An arginine on a loop marks this binding site, alongside helices that mix nonpolar side chains with glutamates. The target is the Na+-translocating membrane potential-generating system MpsC domain-containing protein from the Terrabacteria group, or possibly one domain of it.

Target sequence: MKRTKGEIEAEISKAITQWEKDFLGRGSLSVKSDILRDMVIISLQGILTPAEYRVCSTNEGLLNIKRTRSELVESGEQDLNEIIFKITGIKVMSFHSDLSTVTGERIIVFKLEDNLEKHI

Starting minibinder, 81 residues: SPDAGLTPDELPLRLRADAELADILLDFLAAYAEAKKDPRRFRREARRLKRLARKYMKKNHPEAKFYYNSAKVLEKFVRQQ

A model of the two together, with the target as the first chain:
């Protein structure tokens, strides 16, 4: 293995940002990736647009934004799992994601079939 | 930042565009929540959002493509249910 842990994390972050731009038409403000044993943990910040923030001024609007954003990410799950596999060489076993409407942050966890840190 | 790269003359136009987009987005999201019960309303609101998004894509609005793509993805999701 010629790549460091940090290099793999950066490669993942770039690929996730590019997927956001290609699939959703917009990238988040920041993407941070962390490898922890058999997990890849992704923090996406600044994911909501100004129009979405205006819709969130009511509880109904906020719930609808959370629902639709989750469904957008879920519709791209296969692409995201393939991105992780191509970069890490390890198949994704499960995908977990949630959006915080308090912070505007999405956390994604890819659970891998093997401990990625042992292969670095 | 959504304001990055704007001149002072461009900022008021952007804020007006975002307010217009938010109004249409609100209607679209409400129609999406009820798409099973009222698919004709959902299709109408999806067309309205896509039309407005295309207008602002032509004006290089930085988030317009997101609204267009989101409408298309959610239309597909509704059809698959």
């Amino acid at each position: 293995m010629k790549r460091t842990k940090g290099e793999i994390e950066a490669e993942i972050s770039k690929a996730i940002t590019q997927w956001e731009k290609d699939f959703l038409g917009r990238g988040s403000l920041s993407v941070k990736s962390d490898i922890l044993r058999d997990m890849v943990i992704i923090s996406l910040q600044g994911i909501l647009t100004p129009a979405e923030y205006r819709v969130c001024s009511t509880n109904e609007g906020l719930l609808n934004i959370k629902r639709t954003r989750s469904e957008l990410v879920e519709s791209g799950e296969q692409d995201l799992n393939e991105i992780i596999f191509k970069i890490t060489g390890i198949k994704v076993m499960s995908f977990h994601s949630d959006l915080s409407t308090v912070t505007g942050e999405r956390i994604i966890v890819f659970k891998l079939e093997d401990n990625l840190e042992k292969h670095i | 930042s959504p304001d990055a790269g704007l001149t002072p003359d461009e900022l008021p136009l952007r804020l007006r565009a975002d307010a217009e987009l938010a109004d249409i987005l609100l209607d679209f999201l409400a129609a999406y929540a009820e798409a099973k019960k009222d698919p004709r309303r959902f299709r109408r609101e999806a067309r309205r959002l896509k039309r407005l998004a295309r207008k602002y894509m032509k004006k290089n609005h930085p988030e317009a493509k997101f609204y267009y793509n989101s409408a298309k993805v959610l239309e597909k999701f509704v059809r698959q249910q």

Every structure and outcome here is computed from models of the interface, and none is measured. Each trial makes a mutation in the working design, the best binder so far, and only improvements carry forward.

## Trial 1: Phe66Ala

Problem: Phe66, on binder helix 3, nestles among target Leu24, Arg26, Thr49, Glu52, Arg69 and Leu72. Does Phe66Ala reduce binding?

Solution: Yes, predicted binding falls sharply, and the binder cannot be reliably placed. A methyl group probably leaves the pocket largely empty.

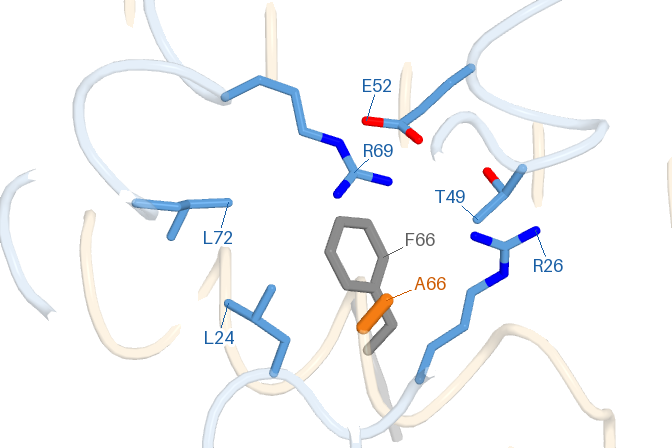
Phe66Ala laid onto the earlier pose, with the old side chain gray, the new orange, and target Leu24, Arg26, Thr49, Glu52, Arg69 and Leu72 blue. Dashes in these pictures mark polar contacts in a single prediction; the description keeps to bonds found in a majority of the models.

## Trial 2: Ala19Trp

Problem: Ala19, on binder helix 1, grazes target Arg54. Is the Ala19Trp variant a stronger binder than the working design, or a weaker one?

Solution: A weaker one, by prediction. Tryptophan also only grazes Arg54, so the contacts leave the loss unexplained.

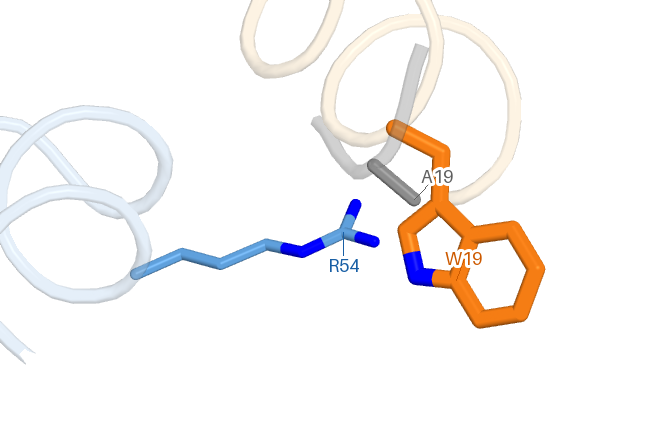
Ala19Trp beside target Arg54.

## Trial 3: Glu63Asp

Problem: Glu63, on binder helix 3, rests against target Thr49 and Pro50. Is binding preserved with Glu63Asp?

Solution: Preserved and improved, in the model. Aspartate keeps Thr49, leaves Pro50 and forms a salt bridge with target Arg26. The shorter side chain seems to position its charge better. Asp63 joins the working design.

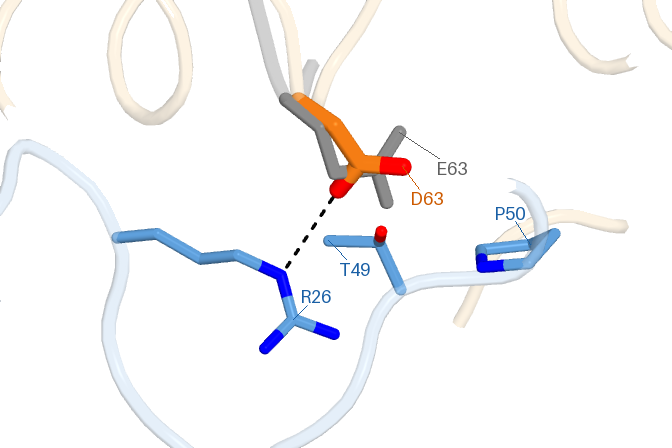
Glu63Asp with target Arg26, Thr49 and Pro50.

## Trial 4: Ala33Arg

Problem: Ala33, on binder helix 1, scarcely reaches target Asn64 and Arg67. Can you tell me whether binding gets worse or better with Ala33Arg?

Solution: Most likely neither, the prediction says. Arginine pairs with target Glu60, but the cost of immobilizing a long side chain may cancel the benefit.

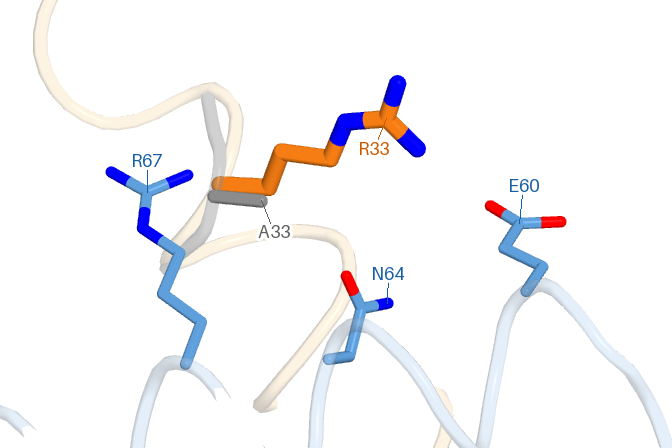
Ala33Arg with target Glu60, Asn64 and Arg67.

## Trial 5: Ala22Val

Problem: Ala22, on binder helix 1, sits against target Ala51 and Arg54. Would Ala22Val disrupt binding?

Solution: Yes, predicted binding suffers. Valine keeps both contacts, but binder Asp18 loses target Pro50. The branched side chain may wedge closely fitting surfaces apart.

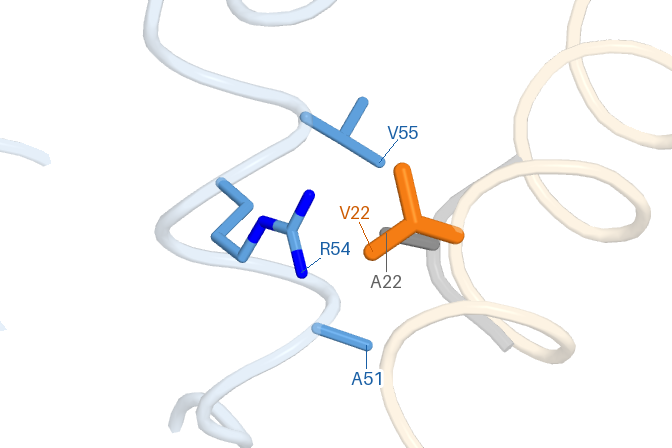
Ala22Val with target Ala51, Arg54 and Val55.

## Trial 6: Phe66Glu

Problem: The pocket around binder Phe66 includes target Arg26 and Arg69. Does Phe66Glu strengthen the binder's hold?

Solution: No, modelled binding gets weaker. Glutamate forms salt bridges with both arginines and still touches target Leu24, but loses Thr49, Glu52 and Leu72. Binder helix 1 also sheds contacts. Charge pairing apparently cannot replace the ring's packing.

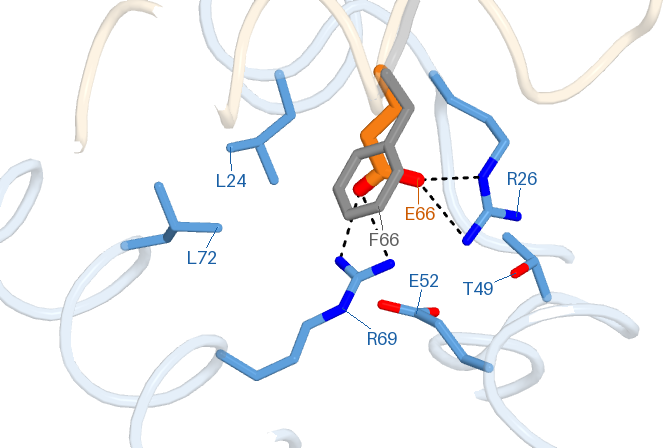
Phe66Glu among target Leu24, Arg26, Thr49, Glu52, Arg69 and Leu72.

## Trial 7: Phe66Trp

Problem: Binder Phe66 reaches across its pocket to target Thr49 and Leu72. Does Phe66Trp, with its larger aromatic group, reduce binding?

Solution: Yes, it reduces computed binding. Tryptophan loses those neighbors while keeping the others, and binder Phe77 gains target Ser75. The pocket seems to select for shape as well as aromatic character.

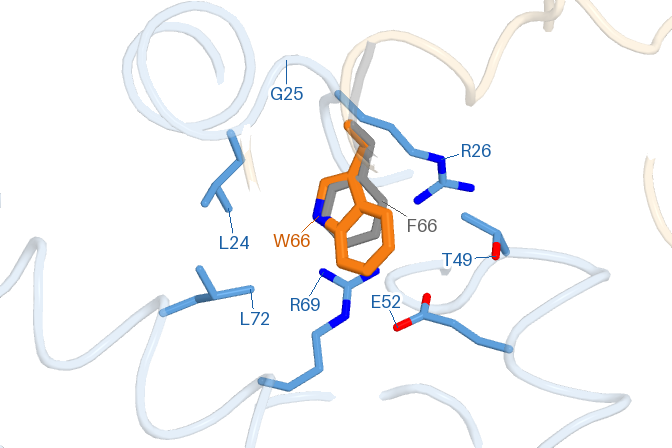
Phe66Trp among target Leu24, Arg26, Thr49, Glu52, Arg69 and Leu72.

## Trial 8: Asp63Tyr

Problem: Binder Asp63 pairs with target Arg26 and touches Thr49. Does Asp63Tyr make a stronger binder or a weaker one?

Solution: A far weaker one, by prediction, with no dependable model of the complex. Losing the charge and crowding the site could both contribute.

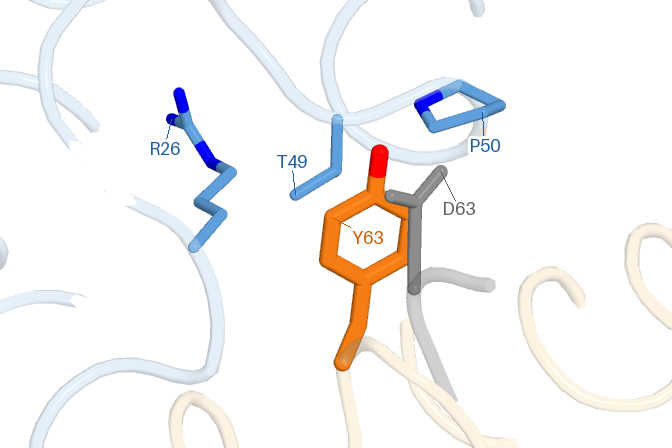
Asp63Tyr with target Arg26, Thr49 and Pro50.

## Trial 9: Leu15Tyr

Problem: Leu15, on binder helix 1, brushes target Arg54. Is binding preserved with Leu15Tyr?

Solution: Yes, predicted binding is essentially preserved. A backbone hydrogen bond links the new residue with Arg54, perhaps too near the interface's edge to matter.

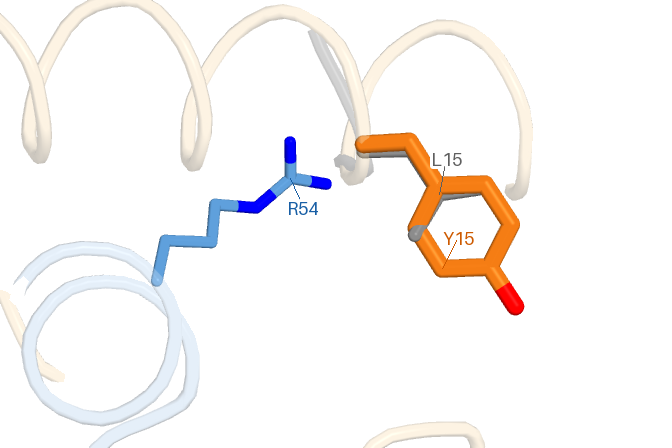
Leu15Tyr beside target Arg54.

## Trial 10: Leu25Phe

Problem: Leu25, on binder helix 1, lies against target Glu52 and Val55. Does binding get worse or better with Leu25Phe?

Solution: Much worse, the model suggests. The ring keeps Glu52 but trades Val55 for target Ile65, and binder Asp18 loses target Pro50. It is probably too bulky for leucine's space and shifts the helix.

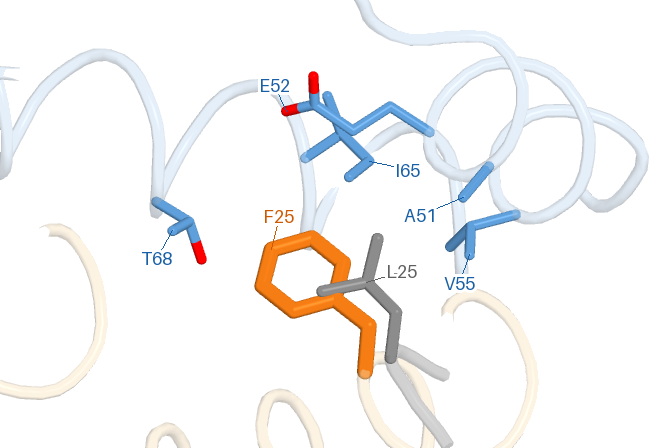
Leu25Phe with target Ala51, Glu52, Val55, Ile65 and Thr68.

## Trial 11: Phe77Arg

Problem: Phe77, on binder helix 3, leans on target Glu71. Would Phe77Arg disrupt binding?

Solution: No, it enhances predicted binding. Arginine keeps that packing, forms salt bridges with target Glu71 and Glu74, and hydrogen-bonds to Ser75 and the Glu71 backbone. A positive hydrogen-bond donor appears to suit this acidic patch, although binder Tyr32 loses target Thr68. Arg77 joins the working design.

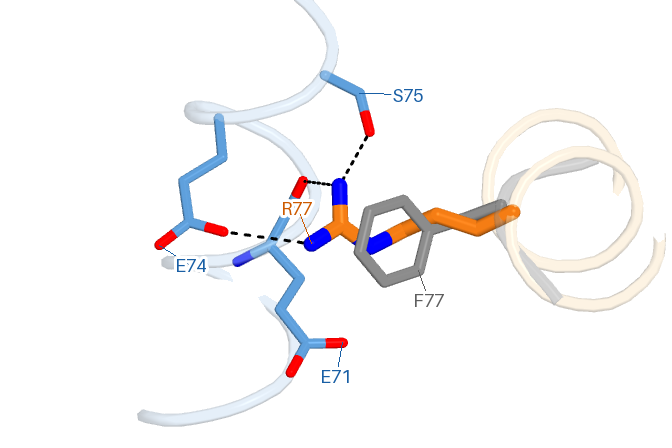
Phe77Arg with target Glu71, Glu74 and Ser75.

## Trial 12: Leu26Val

Problem: Leu26, on binder helix 1, meets target Val55. Does Leu26Val strengthen the binder's hold?

Solution: No, computed binding stays roughly where it was. Valine still reaches Val55, which may be all this position needs. Nearby, binder Leu25 exchanges target Glu52 for Ala51.

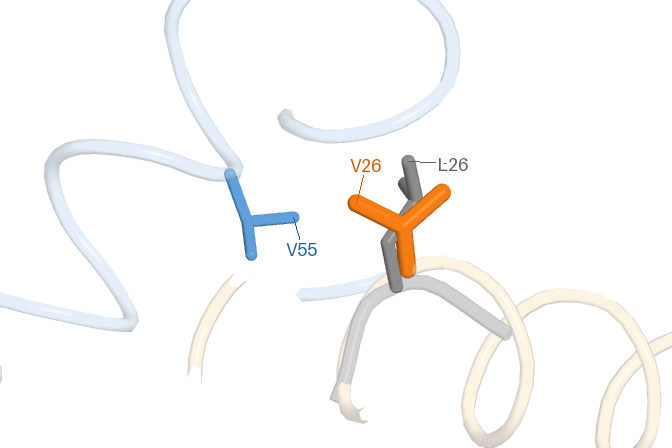
Leu26Val beside target Val55.

## Trial 13: Val73Ile

Problem: Val73, on binder helix 3, touches target Phe23 and Leu72. Does Val73Ile reduce binding?

Solution: No, predicted binding holds. Isoleucine keeps both partners, and binder Leu25 picks up target Ala51. Either branched side chain seems to cover this nonpolar patch adequately.

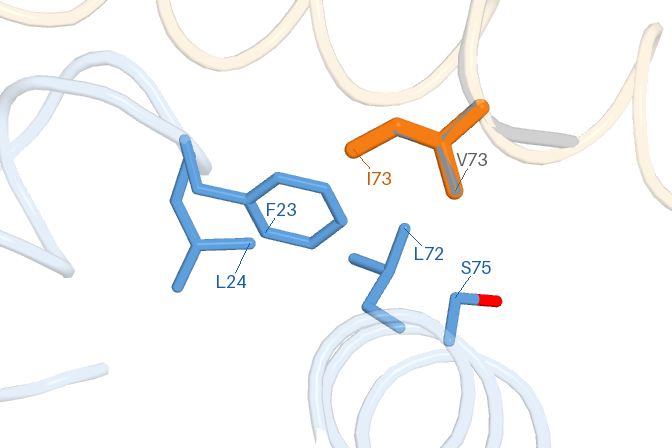
Val73Ile with target Phe23, Leu24, Leu72 and Ser75.

## Trial 14: Asp18Ile

Problem: Asp18, on binder helix 1, rests on target Pro50. Which better describes the Asp18Ile variant, stronger or weaker?

Solution: Weaker, in the model. Isoleucine also rests on Pro50, so the contacts offer no clear reason.

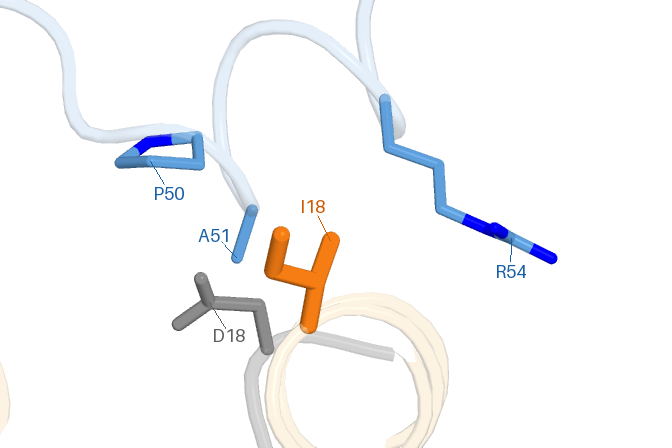
Asp18Ile with target Pro50, Ala51 and Arg54.

## Trial 15: Ala19Asp

Problem: Binder Ala19 lies just within reach of target Arg54. Is binding preserved with Ala19Asp?

Solution: Yes, predicted binding is about the same. Aspartate forms a salt bridge with Arg54, and binder Leu25 gains target Ala51. However, binder Asp18 and Leu29 lose target Pro50 and Asn64, respectively, perhaps offsetting the gains.

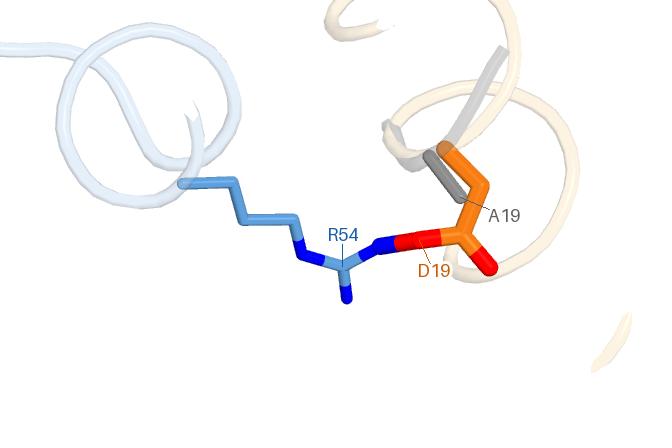
Ala19Asp beside target Arg54.

## Trial 16: Tyr32Arg

Problem: Tyr32, on binder helix 1, lies against target Glu71 and hydrogen-bonds to it. Can you say whether binding gets worse or better with Tyr32Arg?

Solution: Most likely neither, by prediction. A salt bridge to Glu71 takes over, apparently an even trade. Binder Leu74 also gains Glu71, while binder Arg77 loses its bond to that residue's backbone and binder Leu29 leaves target Asn64.

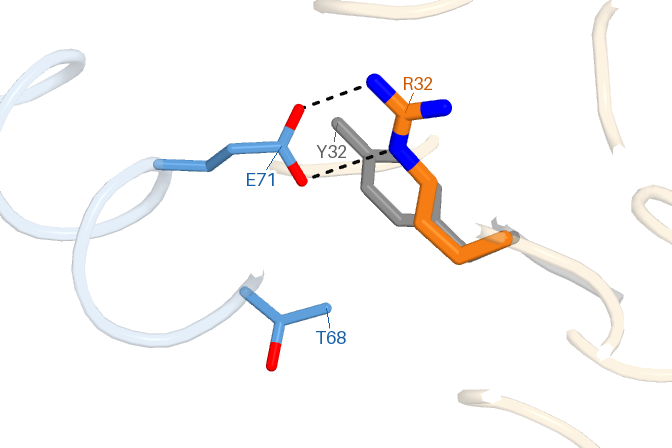
Tyr32Arg with target Thr68 and Glu71.

## Trial 17: Phe66Gln

Problem: Binder Phe66 touches polar target residues, including Glu52 and Arg69, as well as leucines. Would Phe66Gln disrupt binding?

Solution: Yes, modelled binding weakens. Glutamine hydrogen-bonds to Glu52 and Arg69 and stays against target Arg26, but loses Leu24, Thr49 and Leu72. Again, polar bonds seem a poor substitute for filling the pocket.

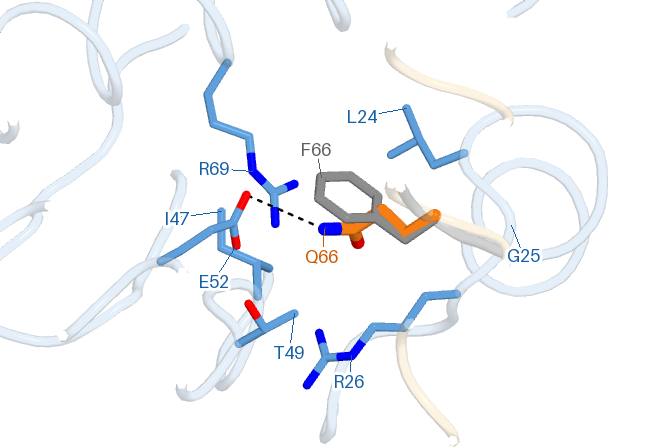
Phe66Gln among target Leu24, Arg26, Thr49, Glu52 and Arg69.

## Trial 18: Arg77Tyr

Problem: Binder Arg77 engages target Glu71, Glu74 and Ser75. Does Arg77Tyr strengthen the binder's hold?

Solution: No, predicted binding gets weaker. Tyrosine only skims Glu71 and Ser75. Like phenylalanine, it lacks the positive charge this patch seems to favor.

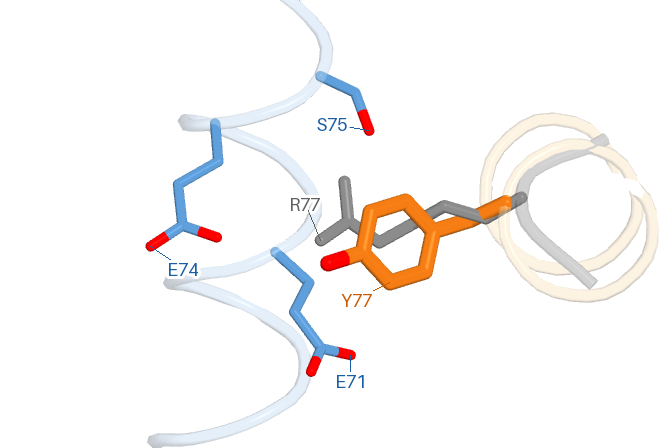
Arg77Tyr with target Glu71, Glu74 and Ser75.

## Trial 19: Leu15Lys

Problem: Binder Leu15 makes only glancing contact with target Arg54. Does Leu15Lys reduce binding?

Solution: No, computed binding holds. Lysine's contact is just as faint, which, together with the tyrosine result, suggests a tolerant position.

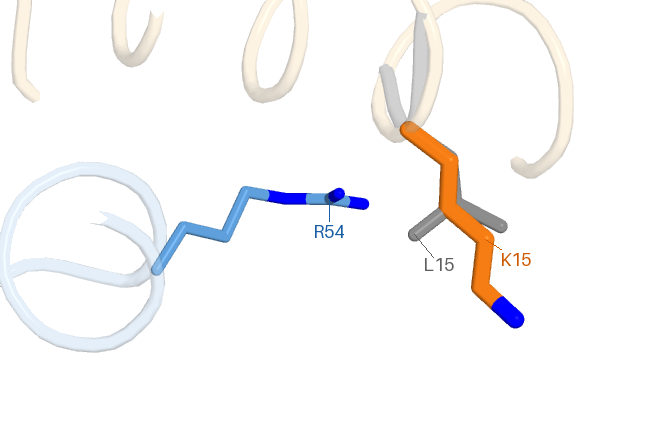
Leu15Lys beside target Arg54.

## What the target wants

The best design carries Glu63Asp and Phe77Arg. Its predicted binding is far better than the starting design's, and its interface is modelled with confidence.

Final sequence: SPDAGLTPDELPLRLRADAELADILLDFLAAYAEAKKDPRRFRREARRLKRLARKYMKKNHPDAKFYYNSAKVLEKRVRQQ

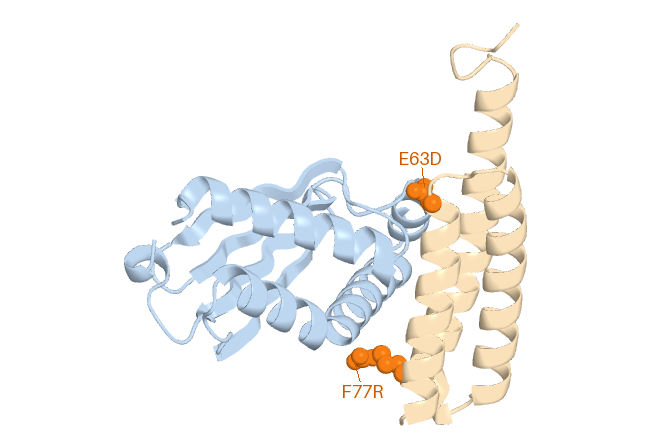
The final complex, with the target pale blue, the binder pale orange, and the Glu63Asp and Phe77Arg side chains as orange spheres.

On binder helix 3, the predictions favor a fitted ring between opposite charges. Phe66 fills the pocket lined by target Leu24, Arg26, Thr49, Glu52, Arg69 and Leu72. On one side, the binder's short, acidic Asp63 pairs with target Arg26, and on the other its Arg77 meets target Glu71, Glu74 and Ser75. Valine or isoleucine serves at binder position 73.

On binder helix 1, they favor a close fit: aspartate at 18, a small alanine at 22 and leucine at 25. Position 26 accepts leucine or valine, and 32 accepts tyrosine or arginine. Extra polar bonds from positions 15, 19 and 33 bring no clear predicted gain.

The models argue against added bulk at binder positions 22 and 25, isoleucine at 18, tryptophan at 19, tyrosine at 63 and aromatic rings at 77. They also disfavor every replacement tried for Phe66, even those that add salt bridges or hydrogen bonds.